Q: How can a nanobody grip an exposed protein strand, where backbone groups need hydrogen-bond partners and oily side chains sit beside charged ones? The target is the sporulation protein YabP from Clostridia, possibly one domain of it.

Target sequence: MTDKKSENKTIQGASSLSLENRKILSITGVNEVINFDEEKISLKTDLGPLLIKGSELKMNKLDVQNGEVIIGGFISNIDYLNKKNKRKRNINLLSKIFK

Starting nanobody: QVQLQESGGGLVQAGGSLRLSCAASGRTISTYAVGWYRQAPGKEREFVATINAGGGAVYADSVKGRFTISRDNAKNTVYLQMNSLKPEDTAVYYCAAVDTGGRITYVLTASRRDYWGQGTQVTVSS

Predicted complex (target, then binder):
Amino acid sequence: MTDKKSENKTIQGASSLSLENRKILSITGVNEVINFDEEKISLKTDLGPLLIKGSELKMNKLDVQNGEVIIGGFISNIDYLNKKNKRKRNINLLSKIFK
Amino acid sequence: QVQLQESGGGLVQAGGSLRLSCAASGRTISTYAVGWYRQAPGKEREFVATINAGGGAVYADSVKGRFTISRDNAKNTVYLQMNSLKPEDTAVYYCAAVDTGGRITYVLTASRRDYWGQGTQVTVSS
């Protein structure tokens, strides 16, 4: 339990993640779902692009109007992709996903 | 290289049905992911449904259970069957085809560089 005085450094309500048992991932502040398959899910959130990796991934809930997504399956990685000057290889991967 | 043409829009009473078609020419789209999107006046374009090359489909929650996307590769055409239509479904509907390089991937957001149709109007009266 936290209050505003002890405050987390998270910006006021832009996007949040909740991961249960590495099997259920709930995400808020989702602006777009780009693409996905059973191993990867690519999203845009208020906090930037987000890549989720795993196995047997599925979209349990897709509420674009409220920006809510619930992902089921086996979660292995959750990766916020930076837009900063990253190596060319990282930029190329992001291009292929969105292309 | 790929040309997409939507058809099947029109005026329908609430509770009615329409079937939209997205017919492709120039190149087969059997290995493409194909999606339907809609834009109501004054609103941003929103995802409706997508079908991957393997025939798997994903729907926006607002249309799940009422709309069905399907594909007929022999006719190079993707369909959107729209049942139990509501006034909130009123919009211009667009299809888009995305080359996924032979991968079986659901694509929910198509880019400007992908192939798009010109749109077909669906109007649902109350």
């Amino acid at each position: 339990m936290t209050d505003k005085k002890s405050e987390n450094k998270t910006i006021q309500g832009a996007s949040s993640l909740s991961l249960e048992n590495r099997k259920i991932l709930s995400i808020t502040g989702v602006n777009e779902v780009i693409n996905f398959d059973e191993e990867k899910i690519s999203l845009k959130t208020d906090l930037g692009p987000l890549l989720i990796k795993g196995s047997e991934l599925k979209m349990n809930k897709l509420d674009v109007q409220n920006g809510e997504v619930i992902i089921g399956g086996f979660i292995s990685n959750i990766d916020y992709l930076n837009k900063k000057n990253k190596r060319k290889r990282n930029i190329n991967l992001l291009s292929k996903i969105f292309k | 290289q790929v040309q997409l043409q939507e058809s099947g829009g029109g005026l329908v009473q609430a509770g009615g049905s329409l079937r939209l078609s997205c017919a492709a020419s120039g190149r087969t789209i059997s290995t493409y992911a194909v999606g339907w999107y809609r834009q109501a006046p004054g609103k941003e374009r929103e995802f409706v449904a997508t079908i991957n090359a393997g025939g798997g489909a994903v729907y926006a929650d607002s249309v799940k259970g009422r709309f069905t996307i399907s594909r007929d590769n022999a006719k190079n055409t993707v369909y959107l069957q729209m049942n139990s239509l509501k006034p909130e479904d009123t919009a211009v509907y667009y299809c888009a085809a995305v080359d996924t390089g032979g991968r079986i991937t659901y694509v929910l957001t198509a880019s400007r560089r992908d192939y798009w149709g010109q749109g077909t109007q669906v109007t649902v009266s109350s």

A: The binder's CDR3 loop pairs with that strand, backbone to backbone: Tyr106 with target Phe36, and Leu108 and Thr109 with target Ile34. Framework residues Phe47 and Asp61 meet target Leu62. Numbering is sequential along each chain. All structures and binding effects here are computed, so they are plausible estimates rather than measurements.

Q: What do L108V and R113Y do in CDR3?

A: Binder Leu108 rests against target Val33, Phe36 and Leu62, while Arg113 has no steady partner. The result is a predicted loss against the parent, meaning the best design so far. Val108 keeps those contacts, but others rearrange, and binder Asp61 loses a hydrogen bond to target Leu62. Valine may fill the space less well, though either substitution could be responsible.

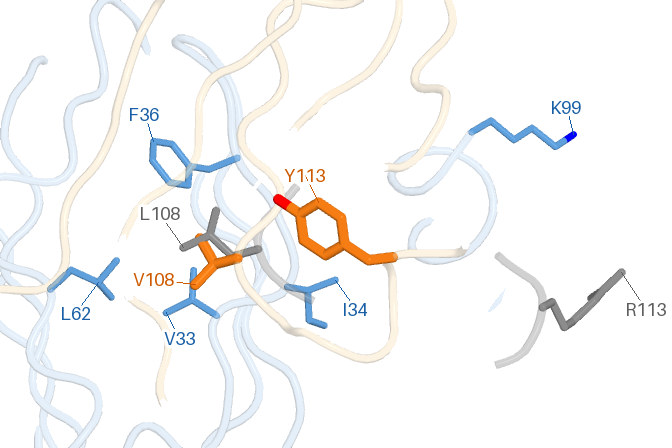
L108V and R113Y with target Val33, Phe36 and Leu62; old side chains are gray, new ones orange and target residues blue. Each close-up shows one of several predicted models, with close polar atoms joined by dashes; the discussion ignores those that don't recur across predictions.

Q: And Y59F with Y106W?

A: Tyr59, in CDR2, grazes target Leu62, and Tyr106 lies against target Phe36. A large loss is predicted. The variant has no reliable placement, so its contacts are unknown; tryptophan may fit poorly there.

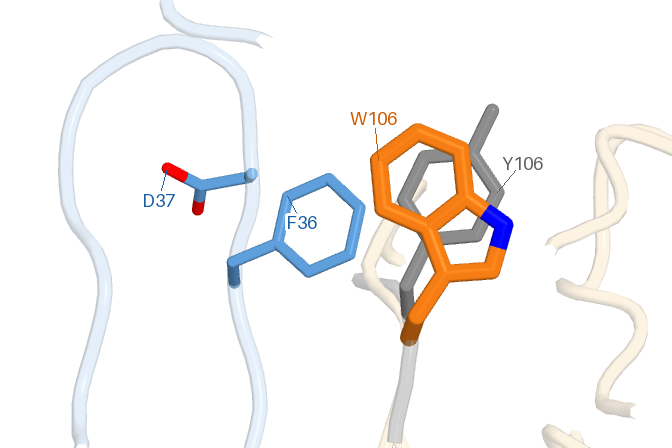
Y106W overlaid on the parent's pose, near target Phe36 and Asp37.

Q: What about I104V with Y106K?

A: Binder Ile104 brushes target Asp37, next to Tyr106's partner Phe36. This pair also brings a large predicted loss, with no dependable pose. Trading an aromatic ring for a charge plausibly removes useful packing.

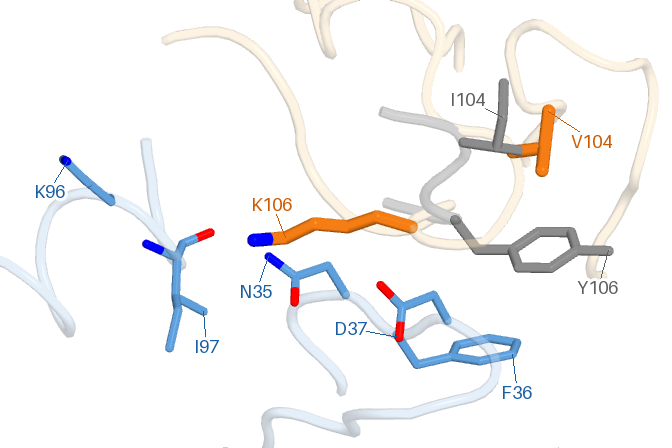
Y106K and I104V overlaid on the parent's pose, near target Phe36 and Asp37.

Q: Suppose Y106W comes with D99L?

A: Binder Asp99 only skims target Lys99, while Tyr106 meets target Phe36. Again the predicted loss is large and the placement uncertain. Two losses sharing Y106W cast suspicion on tryptophan without isolating it.

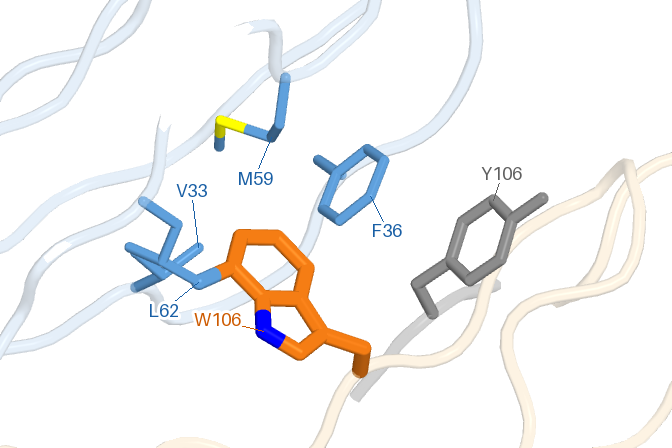
Y106W with target Val33, Phe36, Met59 and Leu62.

Q: How do L108M and T109Y fare?

A: Both original residues bond to the backbone of target Ile34, and Thr109 also to that of Val33. The variant shows a large predicted loss. No clear pose emerges; tyrosine may be too bulky beside the paired backbones.

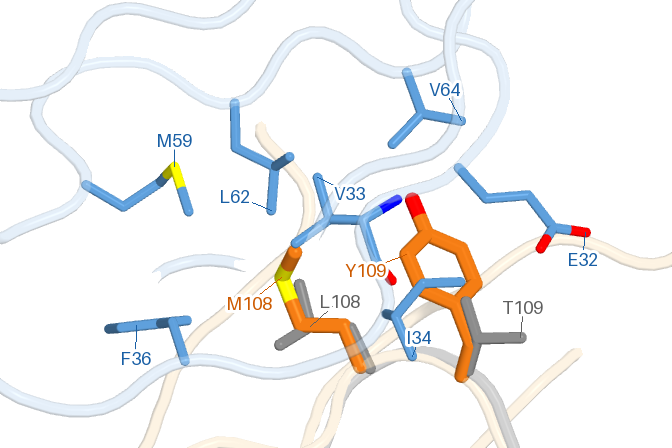
T109Y and L108M overlaid on the parent's pose, near target Glu32, Val33 and Ile34.

Q: What of V58P and Y59F, both in CDR2?

A: Val58 sits against target Phe36, and Tyr59 lightly touches target Leu62. The prediction is a large loss, without a trustworthy pose. Proline restricts the backbone and removes its amide hydrogen, which could distort this segment.

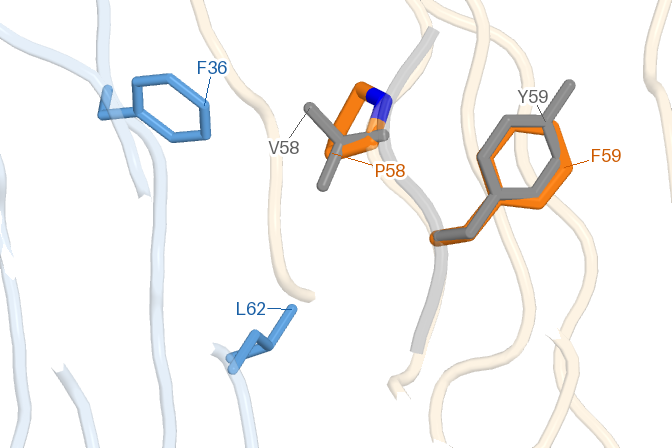
V58P and Y59F overlaid on the parent's pose, near target Phe36 and Leu62.

Q: And Y106T with T109L?

A: Tyr106 and Thr109 hold target Phe36 and Ile34, respectively. Replacing both gives a large predicted loss and leaves the pose unresolved. Lost ring packing or a lost hydroxyl at 109 could explain it.

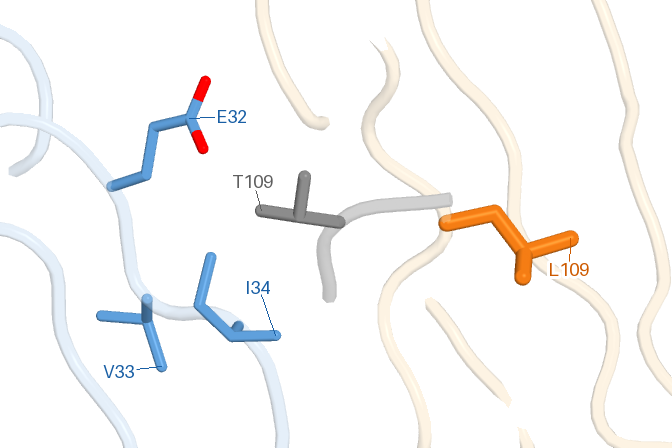
T109L overlaid on the parent's pose, near target Glu32, Val33 and Ile34.

Q: What happens with L108W and R113S?

A: Leu108 occupies the target's Val33, Phe36 and Leu62 patch; Arg113 makes no lasting contact. The predicted loss is large. The binder cannot be placed reliably, perhaps because tryptophan overfills that patch.

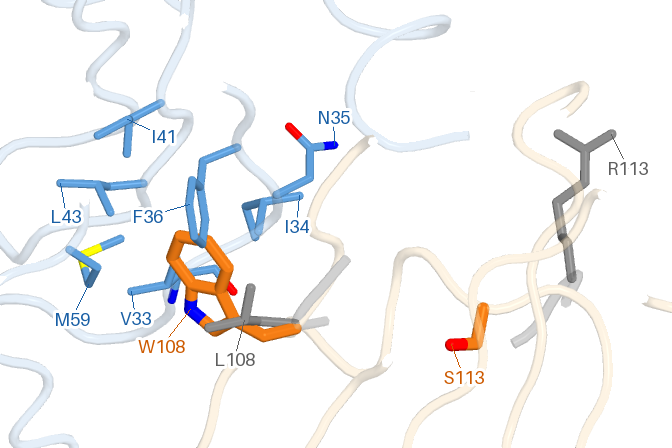
L108W and R113S overlaid on the parent's pose, near target Val33, Ile34 and Phe36.

Q: How about V98W with Y106F?

A: Binder Val98 has no regular target contact, whereas Tyr106 leans on target Phe36. A large predicted loss follows, with no settled pose. Tryptophan might disturb the base of CDR3, so this does not prove that the tyrosine hydroxyl matters.

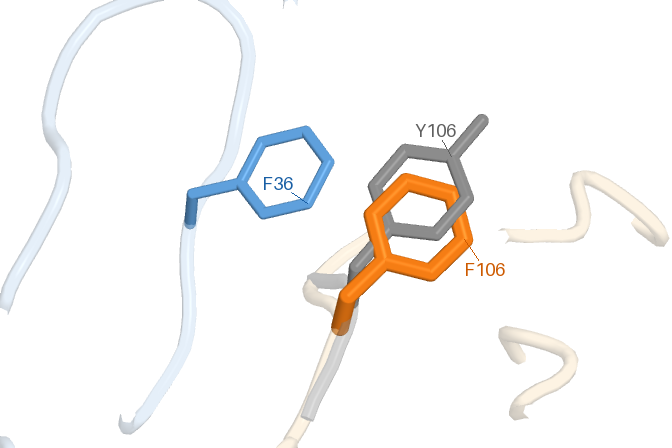
Y106F overlaid on the parent's pose, beside target Phe36.

Q: And T105I with R112L?

A: In CDR3, Thr105 grazes target Asn35, Phe36 and Asp37, and Arg112 has no steady partner. This is a large predicted gain, and the variant becomes the parent. Ile105 packs against target Asn35 and Ile97, Leu112 against target Leu93, and Asp61 now also against target Lys61. Added nonpolar contact probably helps, though the credit cannot be divided.

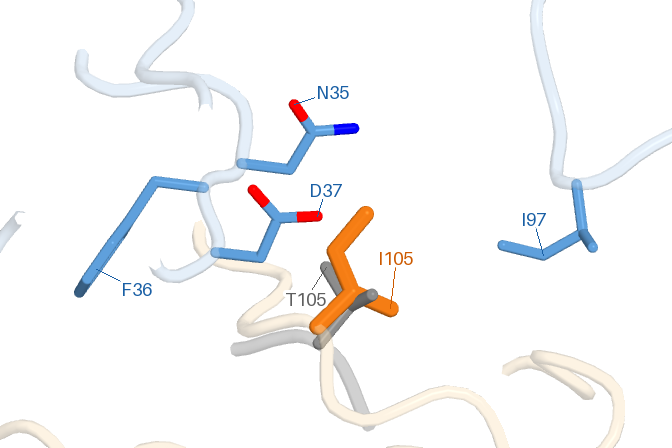
T105I with target Asn35, Phe36, Asp37 and Ile97.

Q: What do Y106I and T109H do to this parent?

A: Tyr106 still meets target Phe36, while Thr109 now hydrogen-bonds to target Glu32 as well as Ile34. The outcome is a large predicted loss, with the pose in doubt. Isoleucine may replace the ring poorly, or histidine may crowd the strand.

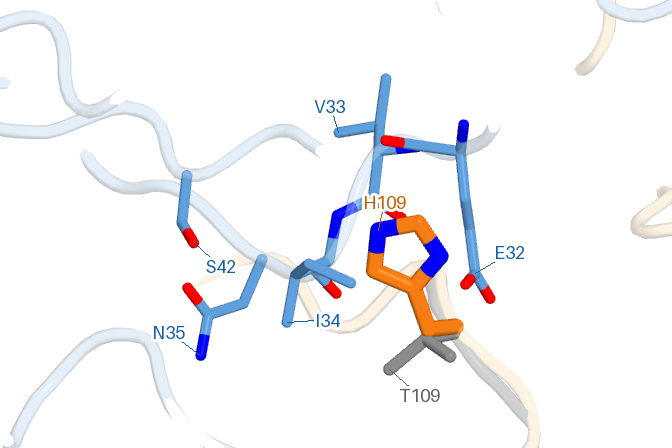
T109H overlaid on the parent's pose, near target Glu32, Val33 and Ile34.

Q: What about V58L with L112N?

A: Val58 contacts target Phe36, and Leu112 target Leu93. Together the substitutions incur a large predicted loss and yield no credible pose. Extra bulk at 58 or polarity at 112 may be the cause.

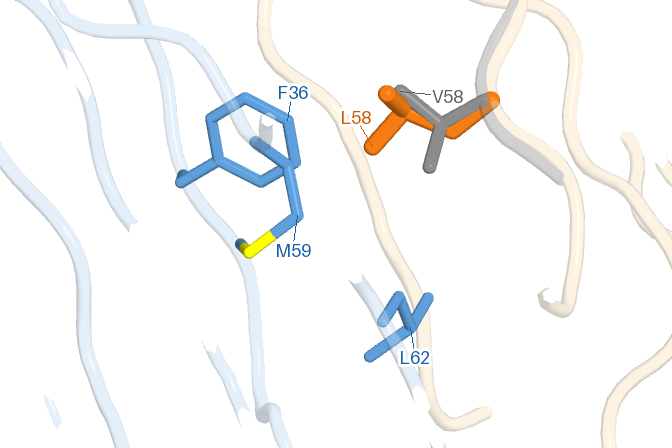
V58L overlaid on the parent's pose, near target Phe36, Met59 and Leu62.

Q: And V58K with L112D?

A: The same contacts, with target Phe36 and Leu93, are at stake. Here too a large loss is predicted, and placement is unreliable. Charges are probably costly to bury against those oily partners.

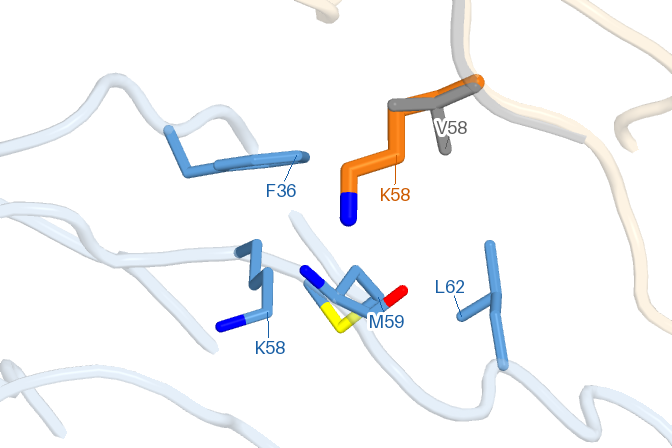
V58K overlaid on the parent's pose, near target Phe36, Met59 and Leu62.

Q: How do I104R and T109S compare?

A: Ile104 brushes target Asp37; Thr109 bonds to and packs against target Glu32 and Ile34. The pair earns a predicted gain, and both substitutions join the parent. Ser109 keeps both hydrogen bonds, and Leu112 now rests on target Ile34 and Asn35. Arg104 scarcely reaches Asp37, so no salt bridge is evident. The smaller serine may let the loop settle, though arginine could contribute.

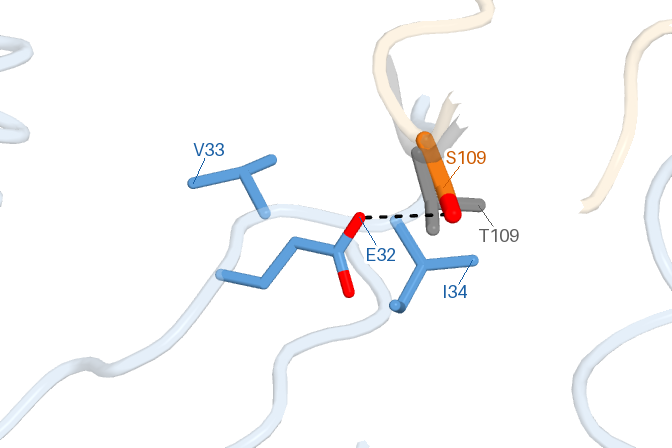
T109S with target Glu32, Val33 and Ile34.

Q: What follows from I105T and V107G?

A: In this parent, Ile105 only skims target Asn35, Phe36 and Asp37, and Val107 skims target Ile34 and Asn35. Even so, the predicted loss is large. Thr105 touches target Phe98, the Gly107 backbone bonds to target Asn35, and binder Asp61 lies near the like-charged target Asp63. That repulsion, glycine's flexibility or reduced nonpolar surface could outweigh the new contacts.

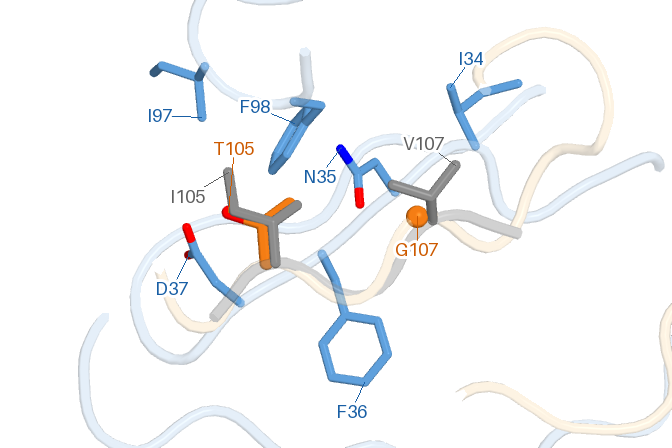
I105T and V107G with target Ile34, Asn35 and Phe98.

Q: And V98W with L108Y?

A: Val98 lacks a steady partner, and Leu108 nestles against target Val33 and Phe36. The variant suffers a large predicted loss, with no convincing pose. Either larger side chain could disrupt the loop's fit.

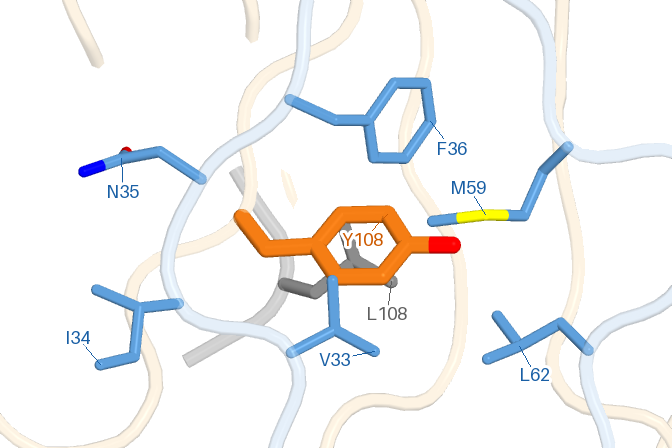
L108Y with target Val33, Ile34, Phe36 and Leu62.

Q: What about L108F with L112I?

A: Leu108 covers target Val33 and Phe36, and Leu112 covers target Ile34 and Asn35. A large loss is predicted, and the pose is uncertain. Both replacements are nonpolar, which suggests that shape matters too.

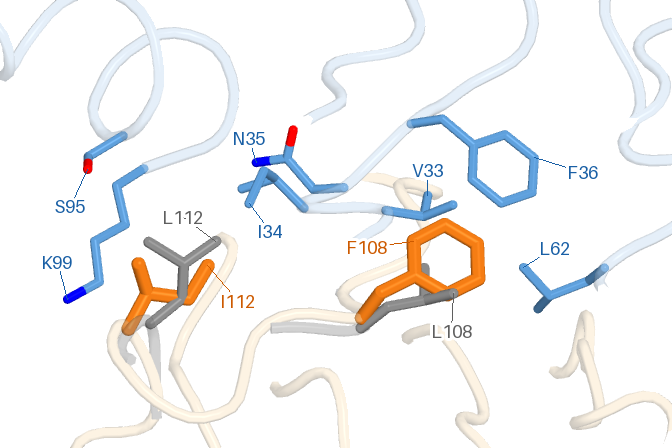
L108F and L112I overlaid on the parent's pose, near target Val33, Ile34, Asn35 and Phe36.

Q: How do I105W and L112E fare?

A: Ile105 lightly touches target Asn35 through Asp37, while Leu112 lies on target Ile34 and Asn35. They give a predicted loss. Trp105 packs against target Asp37, and Glu112 keeps the Ile34 contact while hydrogen-bonding to Asn35. These contacts do not explain the loss, though stripping water from glutamate may be costly.

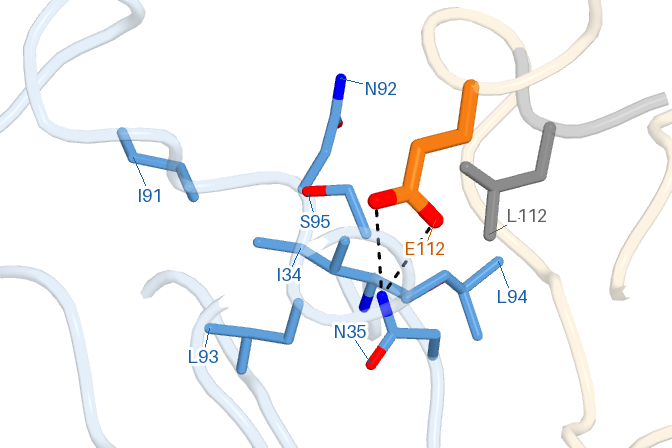
L112E with target Ile34, Asn35 and Leu93.

Q: And I105L with Y106I?

A: Ile105 grazes the strand, where Tyr106 bonds to and packs against target Phe36. The predicted loss is large. Ile106 keeps both interactions, and Leu105 meets target Asn35, Phe36, Ile97 and Phe98. However, the pose shifts: binder Phe47 loses its packing and Asp61 its hydrogen bonds with target Leu62. The extra loop contacts seem to come at the framework's expense.

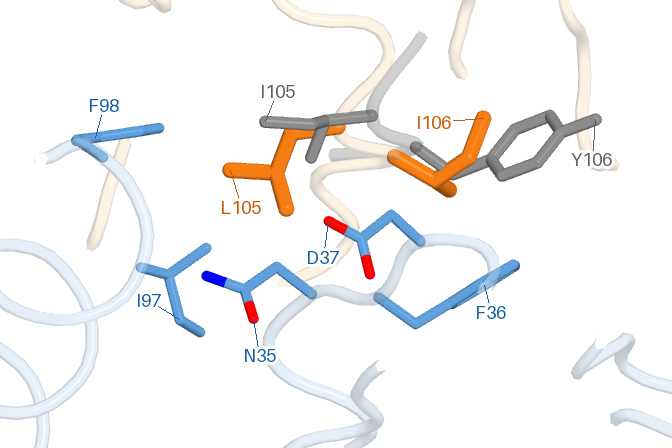
I105L and Y106I with target Asn35, Phe36, Ile97 and Phe98.

Q: Which design ranks highest overall?

A: The one carrying I104R, T105I, T109S and R112L, a large predicted gain over the start, with a confidently modelled interface.

Its sequence: QVQLQESGGGLVQAGGSLRLSCAASGRTISTYAVGWYRQAPGKEREFVATINAGGGAVYADSVKGRFTISRDNAKNTVYLQMNSLKPEDTAVYYCAAVDTGGRRIYVLSASLRDYWGQGTQVTVSS

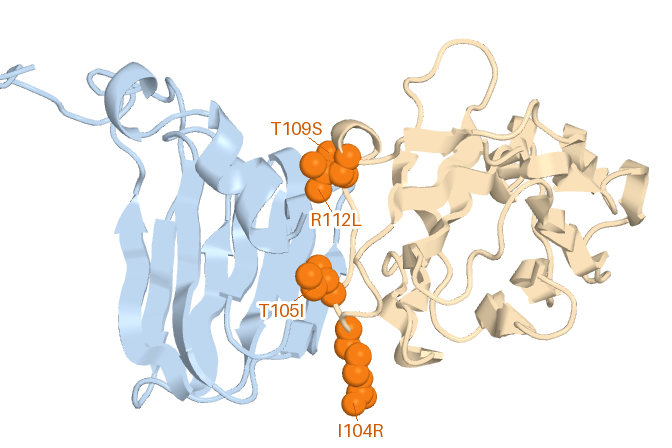
The final complex, with the target pale blue, the binder pale orange and side chains that differ from the start as orange spheres.

Q: What does this target want from a binder?

A: The predictions favor a CDR3 paired with the backbone of target Ile34 and Phe36. Binder Tyr106, Leu108 and Val58 supply a ring and modest aliphatic side chains around Phe36, while framework Phe47 and Asp61 hold target Leu62. They also favor a small hydroxyl side chain at binder 109 for target Glu32, leucine at 112 against target Ile34 and Asn35, and isoleucine at 105. Arg104's role is unclear.

They disfavor variants that replace Tyr106, Leu108 or Val58, enlarge 109, make 112 polar, put glycine at 107 or pull the framework off target Leu62. Since every variant changes two residues, each single-position preference remains an inference.